# A nanobody against a DUF4224 domain-containing protein

The target is a DUF4224 domain-containing protein from Alphaproteobacteria.

Target sequence: MARHTPAATPIEPTVLDLVREERGKALSPREWKFRLRGYGYAIKDIEGSQILTRLPHGKPLGVLPAEFA

Starting nanobody, numbered sequentially rather than by an antibody scheme: EVQVVESGGGLVQPGGSLRLSCAASGFSFSKYNVVVAWYRQAPGNQHERVAIIINEGYTEYRDSVKGRFTISRDNAKNTGYLQMNSLKSEDTAVYYCATILIRAGDDEKPILYWGQGTQVTVSS

In silico complex, binder last:
Amino acid sequence: MARHTPAATPIEPTVLDLVREERGKALSPREWKFRLRGYGYAIKDIEGSQILTRLPHGKPLGVLPAEFA
Amino acid sequence: EVQVVESGGGLVQPGGSLRLSCAASGFSFSKYNVVVAWYRQAPGNQHERVAIIINEGYTEYRDSVKGRFTISRDNAKNTGYLQMNSLKSEDTAVYYCATILIRAGDDEKPILYWGQGTQVTVSS
């Protein structure tokens, strides 16, 4: 997709697919983030970027592609 | 009290190198979920992220610095680093380190701790 970062690797492709799929189902960014918490993920916004984290401890996993912003 | 202090800036010629350091105190990189990022701002421009290091293997770079800059961190020393090689005049800016505390709660926004900035000037 646009603005792909080929060197970025830590977010597993299946997790990114889930994040993308749930974005398509959600009616708003707030609903999207709510849905992801149900799968054990949270999104944290930092200076215009989005960091995907794993619950319950909030371990940061990586930066989401810019198309989700 | 949390403090972040950048150092290592200066005046260099094009093609030169500098290593910036970002020393944090008041919390532990090892104990908390901490992300380190370097930003820069030239006069009259908005700031831009140069590099980010999230955990042991996750780094990202602005396209214009890829291959020239390397971000790293030493959790035992609570310190981040930015190695800048092959510097160009367009890299001239004040460089800021952010140490970013990630908290798990739904209502808990990240806390960004910024340093004072360190000037990098690349000029003939």

All structures and binding outcomes here are computational predictions, and none has been measured.

## CDR3 along the target's Lys44 strand and its surroundings

With tyrosine in place of Leu112, in the nanobody's CDR3, predicted binding falls. The leucine rests against the target's Ile46 and Glu47, where a strand runs into a loop. Tyrosine keeps the Ile46 contact and hydrogen-bonds to the Glu47 backbone, but the binder's Pro110 comes away from target Lys44, and its Trp114 from Glu47. The larger ring seems to cost its neighbours more than the new bond returns. The starting sequence remains the working design.

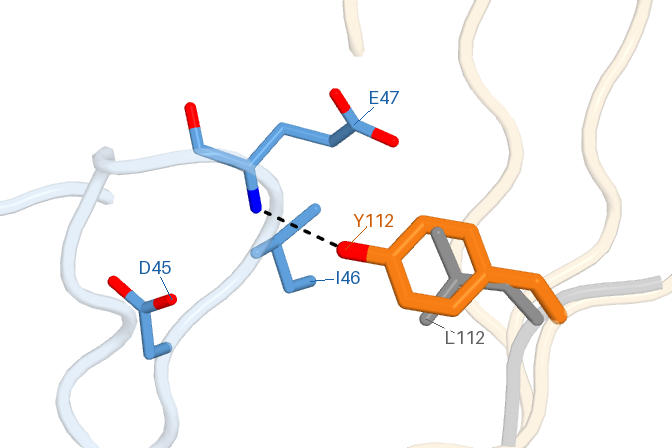
Tyrosine (orange) in place of the binder's Leu112 (gray), with target Asp45, Ile46 and Glu47 in blue. In every panel, a dashed line is a polar contact in that particular model; the discussion ignores those that don't recur across predictions.

Histidine in place of Ile102, also in CDR3, is predicted to make the nanobody bind far worse. The isoleucine only grazes the target's Lys44, Ile46, Thr53 and Gly58, yet the mutant cannot be placed on the target with confidence. A polar ring may be a poor fit for a space suited to an aliphatic side chain, or it may disturb the loop itself. Light contact does not mean a position is free to change.

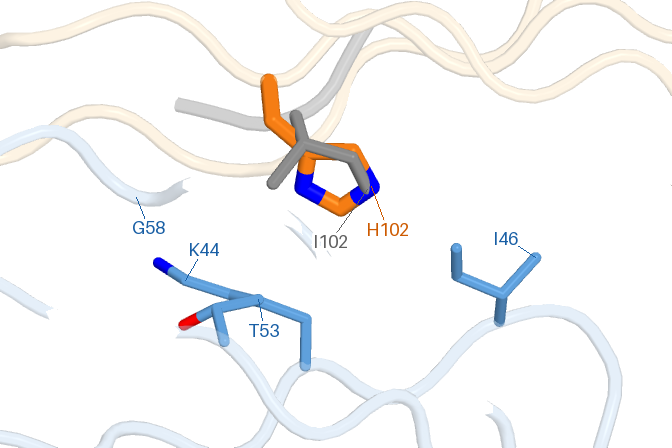
Histidine in place of Ile102, laid onto the earlier design's pose, with target Lys44, Ile46, Thr53 and Gly58.

Computed binding remains comparable with glutamate in place of Asp106 in CDR3. Either acid lies against Arg37, on a target helix, and forms a salt bridge with it. The binder's Tyr58 also picks up a contact with target Thr9, to no evident benefit. The extra methylene apparently just reproduces the existing interaction, and the working design keeps aspartate.

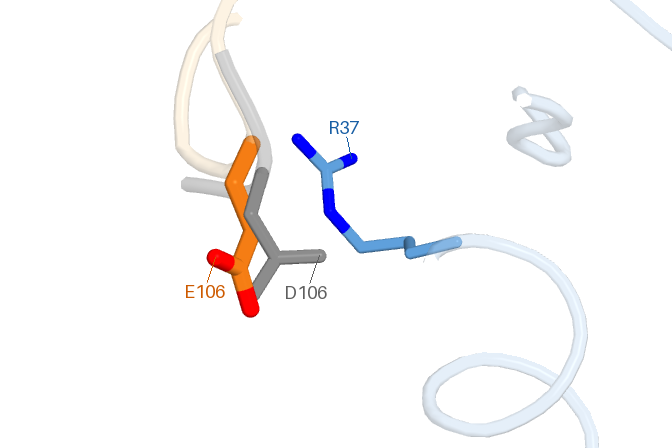
Glutamate in place of Asp106, with target Arg37.

Once CDR3 has leucine in place of Ala104, the nanobody is expected to bind more loosely. Both residues touch the target's His57, in a loop, and leucine finds no additional partner. The contacts do not explain the loss, though a larger side chain may be harder for this part of CDR3 to accommodate.

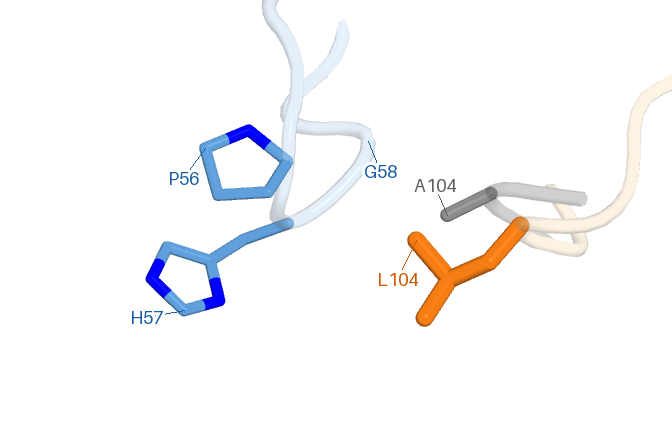
Leucine in place of Ala104, with target Pro56, His57 and Gly58.

## CDR1 and CDR2 around the target's Pro60

The mutant with leucine in place of Val35, in CDR1, is predicted to associate about as readily as the working design. Valine sits against the target's Pro60, and the longer leucine reaches target Ile51 as well. Meanwhile the binder's Ile52 loses touch with target Val63. This looks like one hydrophobic contact traded for another, and the mutation is not carried forward.

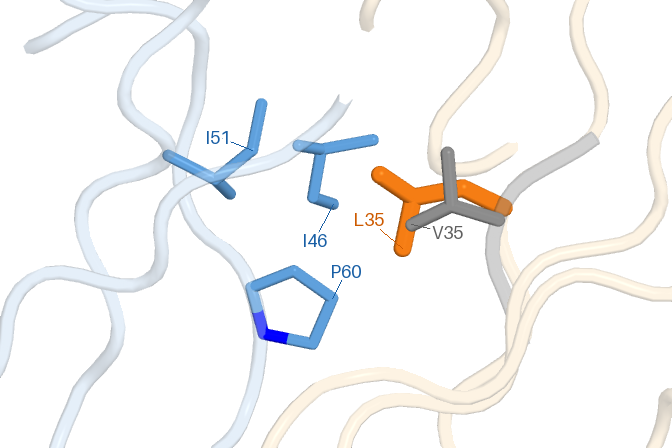
Leucine in place of Val35, with target Ile46, Ile51 and Pro60.

Built into the working design, methionine in place of Ile54 greatly loosens modelled binding. This CDR2 isoleucine covers a patch of target strand residues, Ile51, Pro60 and Gly62, whereas the mutant has no reliable bound arrangement. Methionine is also hydrophobic, so shape is the likelier issue: a compact, β-branched side chain may fit the patch in a way that a long, flexible one cannot.

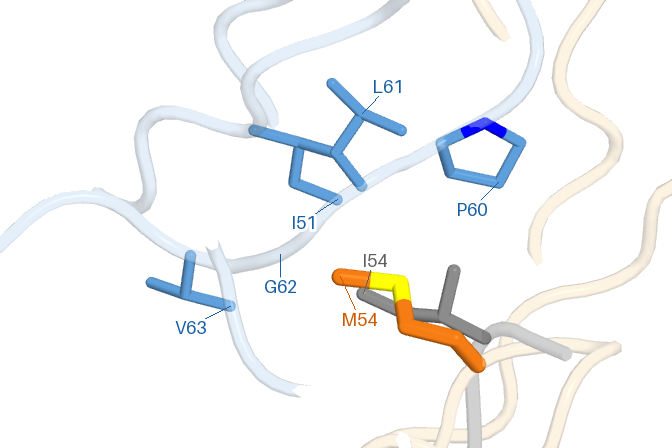
Methionine in place of Ile54, with target Ile51, Pro60, Leu61, Gly62 and Val63.

With aspartate in place of Asn33, in CDR1, predicted binding drops. The asparagine hydrogen-bonds to the backbone of the target's His57 and Gly58 while leaning on Pro60. Aspartate keeps the Pro60 contact but loses the hydrogen bonds. The side chains are nearly the same shape, but only the amide can donate to a backbone carbonyl, so the missing donor is the probable cause.

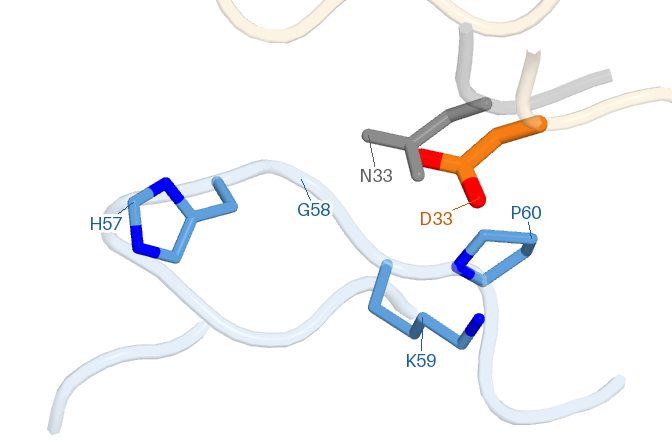
Aspartate in place of Asn33, with target His57, Gly58, Lys59 and Pro60.

## The binder's loops near target Glu47, Lys44, Arg37 and Pro60

Glutamate in place of Leu112 makes the nanobody a worse binder in the prediction. This CDR3 position gives up its packing against the target's Ile46 and Glu47 and brings a negative charge close to that of Glu47. Farther off, the binder's Ile54 loses target Gly62. Repulsion plausibly contributes, but since tyrosine also fares worse here, the broader preference seems to be for a moderately sized aliphatic residue.

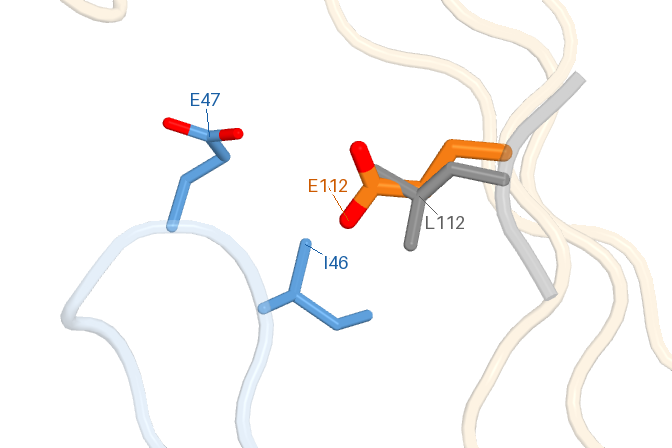
Glutamate in place of Leu112, with target Ile46 and Glu47.

Modelled binding deteriorates with serine in place of Gly105 in CDR3. The backbone hydrogen bond to the target's Lys44 survives, and the binder's Tyr58 gains a contact with target Thr9, so the contacts offer no explanation. Glycine can adopt backbone angles that are costly for other residues, and the loop may rely on that freedom.

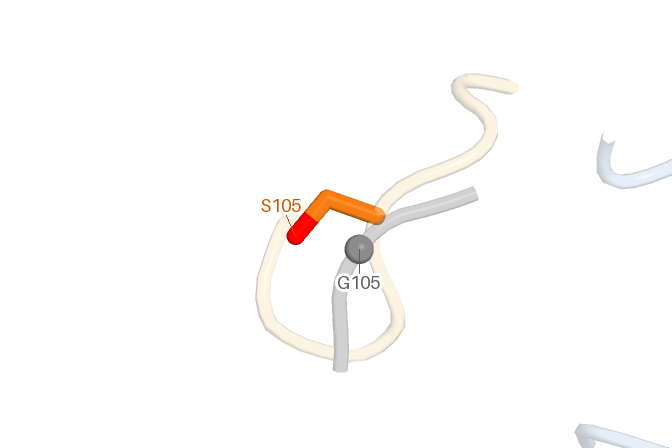
Serine in place of Gly105, with no target residue near enough to be drawn.

Once it has isoleucine in place of Asp106, the nanobody is predicted to bind much as before. Isoleucine still lies against the target's Arg37 but cannot form the salt bridge. Elsewhere, the binder's Val35 gains target Ile51, and its Tyr58 gains target Thr9. Either the salt bridge is worth little, as is common for exposed ion pairs, or the added packing makes up for it. The working design is unchanged.

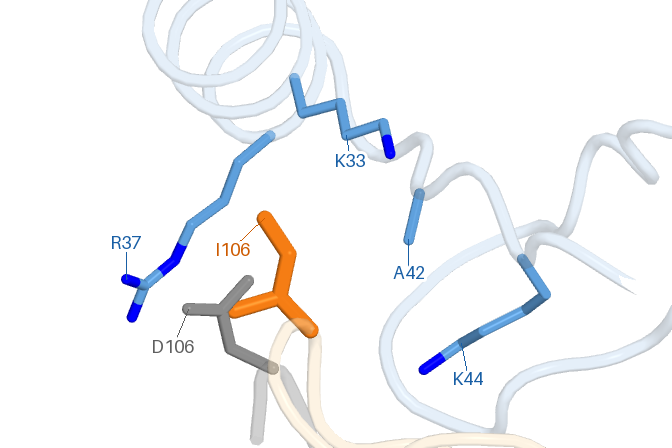
Isoleucine in place of Asp106, with target Lys33, Arg37, Ala42 and Lys44.

The mutant with proline in place of Asn55, in CDR2, is expected to associate less readily than the working design. Asparagine hardly reaches the target's Pro60, while proline settles against it. The binder's Glu56 now meets target Lys59 and forms a salt bridge, and its Ile54 shifts from target Gly62 to Leu61. These additions do not account for a loss. Proline restricts the backbone, and it may strain the loop or move the sensitive Ile54 out of its preferred position.

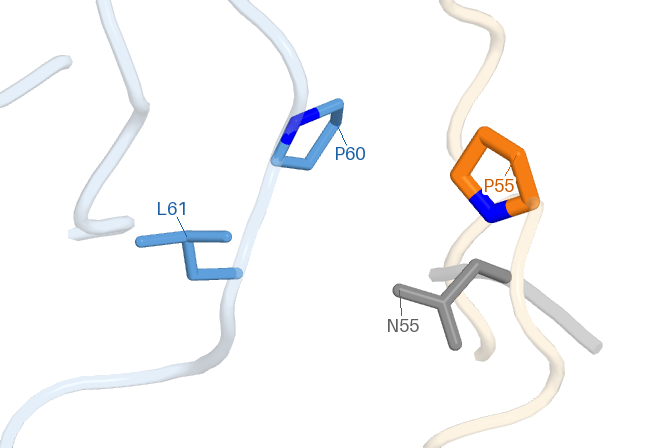
Proline in place of Asn55, with target Pro60 and Leu61.

Introduced into CDR3, tryptophan in place of Pro110 sharply weakens predicted binding. The proline lies against the target's Lys44 and Ile46, whose side chains project from the same face of a strand. With tryptophan, no convincing complex emerges. The indole may be too large for the site, and removing proline may also relax a loop shape on which the interface depends.

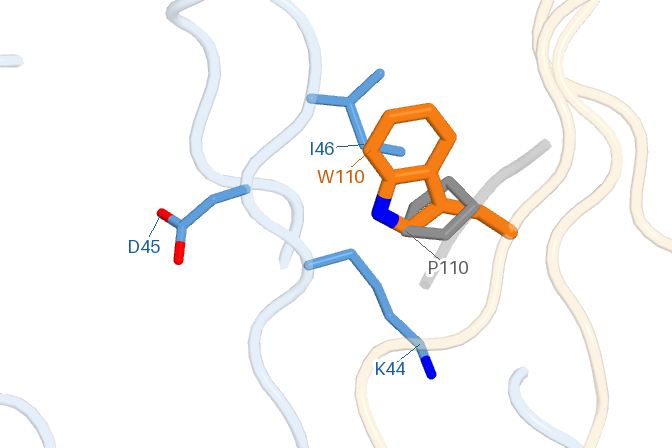
Tryptophan in place of Pro110, with target Lys44, Asp45 and Ile46.

With glycine in place of Arg103, computed binding falls. This CDR3 residue hydrogen-bonds to the target's Lys44 through its backbone, and glycine does the same. The binder even adds contacts, from Val35 to target Ile51, Tyr58 to target Thr9 and Ile102 to target Lys44. The reason for the loss is therefore not visible in the contacts; perhaps glycine makes the loop more costly to order. The working design is still the starting sequence.

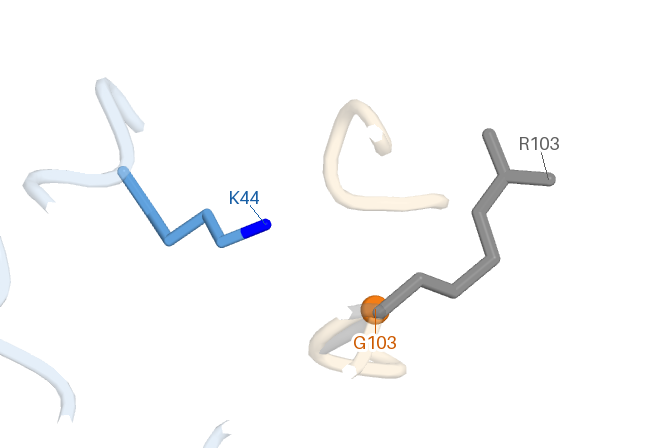
Glycine in place of Arg103, with target Lys44.

Tyrosine in place of Asp106 is predicted to make the nanobody bind better. The salt bridge to the target's Arg37 goes, but the ring stays against that residue and extends to Phe34 on the helix and Leu55 in a loop. The binder's Val35 also gains target Ile51, and its Ile102 gains target Lys44. Since glutamate and isoleucine are both neutral changes here, the benefit probably comes from an aromatic ring broad enough to reach hydrophobic surface that they miss. Tyr106 joins the working design.

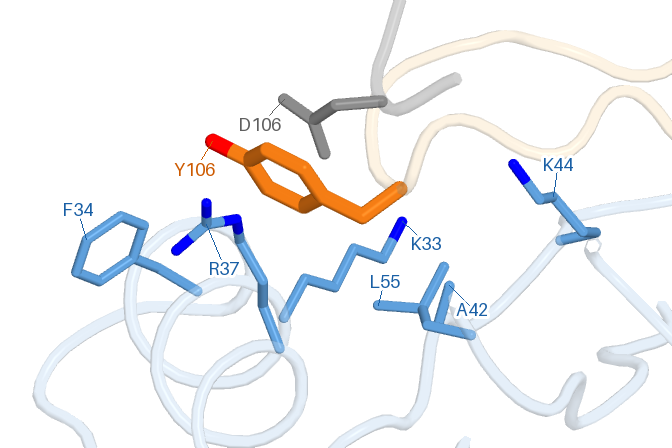
Tyrosine in place of Asp106, with target residues including Phe34, Arg37 and Leu55.

## CDR2 near the target's Val63, and CDR3 across its strands

Against this new working design, predicted binding deteriorates severely with asparagine in place of Ile52. The CDR2 isoleucine rests on the target's Val63, whereas asparagine makes no lasting contact with the target. A small polar amide is presumably a poor partner for this nonpolar surface. The leucine mutant at binder position 35 loses the same contact without penalty, so the polarity introduced here may matter as much as the packing removed.

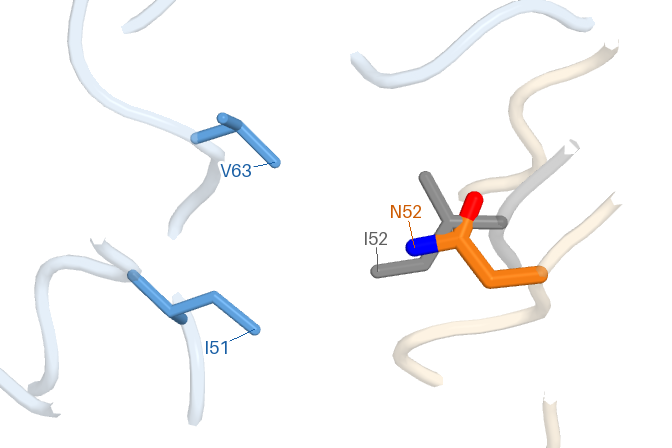
Asparagine in place of Ile52, with target Ile51 and Val63.

Once leucine in place of Ala104 is combined with Tyr106, the nanobody is expected to bind far more loosely than the working design. As before, alanine and leucine both touch the target's His57, leaving the loss unexplained by contacts. A penalty in both backgrounds strengthens the inference that this CDR3 position suits a small residue, and alanine stays.

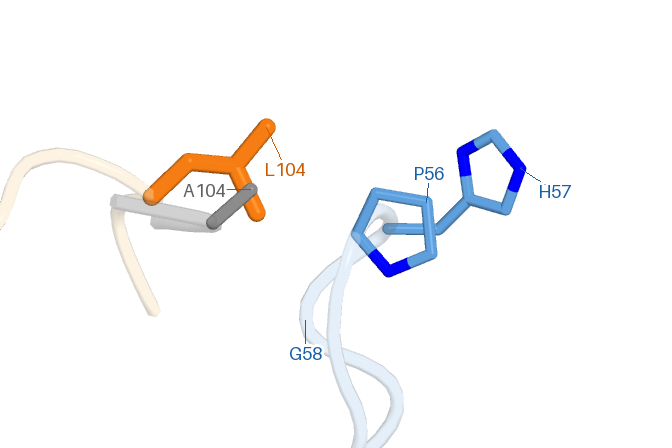
Leucine in place of Ala104, with target Pro56, His57 and Gly58.

The mutant with aspartate in place of Pro110 is predicted to associate far less readily than the working design. Where proline packs against the target's Lys44 and Ile46, aspartate gives no dependable pose, despite the prospect of pairing with the lysine. A large aromatic and a small acid are both poorly tolerated, which suggests that proline's own compact, nonpolar ring or its backbone constraint is what counts.

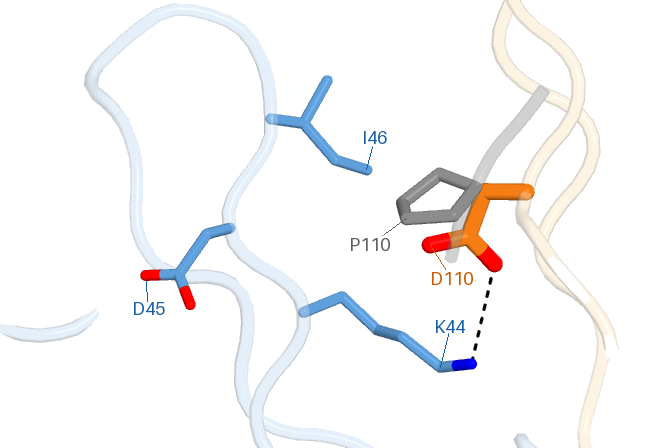
Aspartate in place of Pro110, with target Lys44, Asp45 and Ile46.

Engineered into CDR2 of the working design, asparagine in place of Tyr58 tightens modelled binding. The tyrosine lies across the target's Pro10, Gly62 and Val63 and hydrogen-bonds to the Val63 backbone. Asparagine retains only the Pro10 packing and bonds to the backbone of target Leu61 instead. The short amide may meet this strand with better geometry, enough to outweigh the smaller contact surface. Asn58 is carried forward alongside Tyr106.

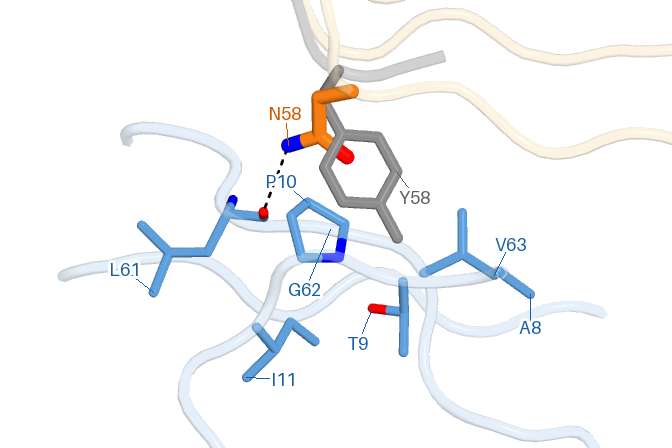
Asparagine in place of Tyr58, with target residues including Pro10, Leu61, Gly62 and Val63.

With leucine in place of Ile102, predicted binding stays level. Leucine keeps this CDR3 position's contact with target Lys44 and adds target Pro60. In exchange, the binder's Val35 loses Pro60, and its Tyr106 trades target Leu55 for Lys33. The packing appears to be redistributed with no net gain. Together with the histidine mutant, this points to a preference for aliphatic character with some latitude in shape. The working design keeps isoleucine.

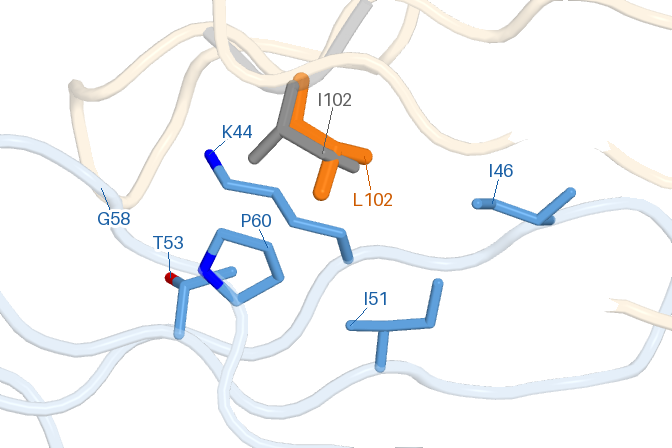
Leucine in place of Ile102, with target residues including Lys44, Ile46, Ile51 and Pro60.

## The whole interface

The best design overall has asparagine in place of Tyr58 and tyrosine in place of Asp106. It is predicted to bind better than the starting nanobody, with moderate confidence in the modelled interface.

Final sequence: EVQVVESGGGLVQPGGSLRLSCAASGFSFSKYNVVVAWYRQAPGNQHERVAIIINEGNTEYRDSVKGRFTISRDNAKNTGYLQMNSLKSEDTAVYYCATILIRAGYDEKPILYWGQGTQVTVSS

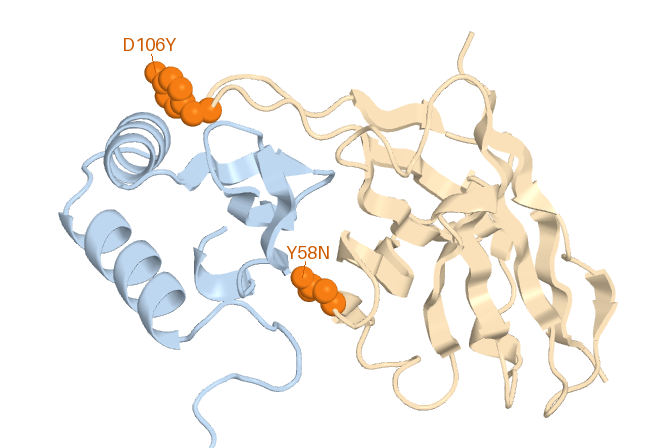
The final complex, with the target in pale blue, the binder in pale orange and the side chains that differ from the start as orange spheres.

On the CDR3 side, the predictions favor a loop that holds the target's Lys44 through backbone hydrogen bonds from binder Arg103, Gly105 and Glu108. Its shape seems to matter, so Arg103, the small Ala104 and Gly105, and especially Pro110 are best retained. Aliphatic side chains suit binder positions 102 and 112, while Ile100 covers target Ile46, and the framework's Tyr39 and Trp114 lie against target Glu47. At binder position 106, the preference is for tyrosine spanning the target's Phe34, Arg37 and Leu55, with no need for a negative charge.

On the CDR1 and CDR2 side, they favor branched hydrophobic residues at binder positions 35, 52 and 54, over the patch formed by the target's Ile51, Pro60 and Val63. Beside that patch, asparagines at binder positions 33 and 58 supply hydrogen bonds to the target's backbone.

The predictions argue against acids at binder positions 33, 110 and 112, polar replacements at 52 and 102, and added bulk at 104, 110 and 112. They also disfavor methionine at 54 and backbone-altering changes such as proline at 55 or glycine at 103. Extra contacts alone are a poor guide on this target, where the favored side chains appear to be those that fit the local surface while letting the binder's loops keep their shape.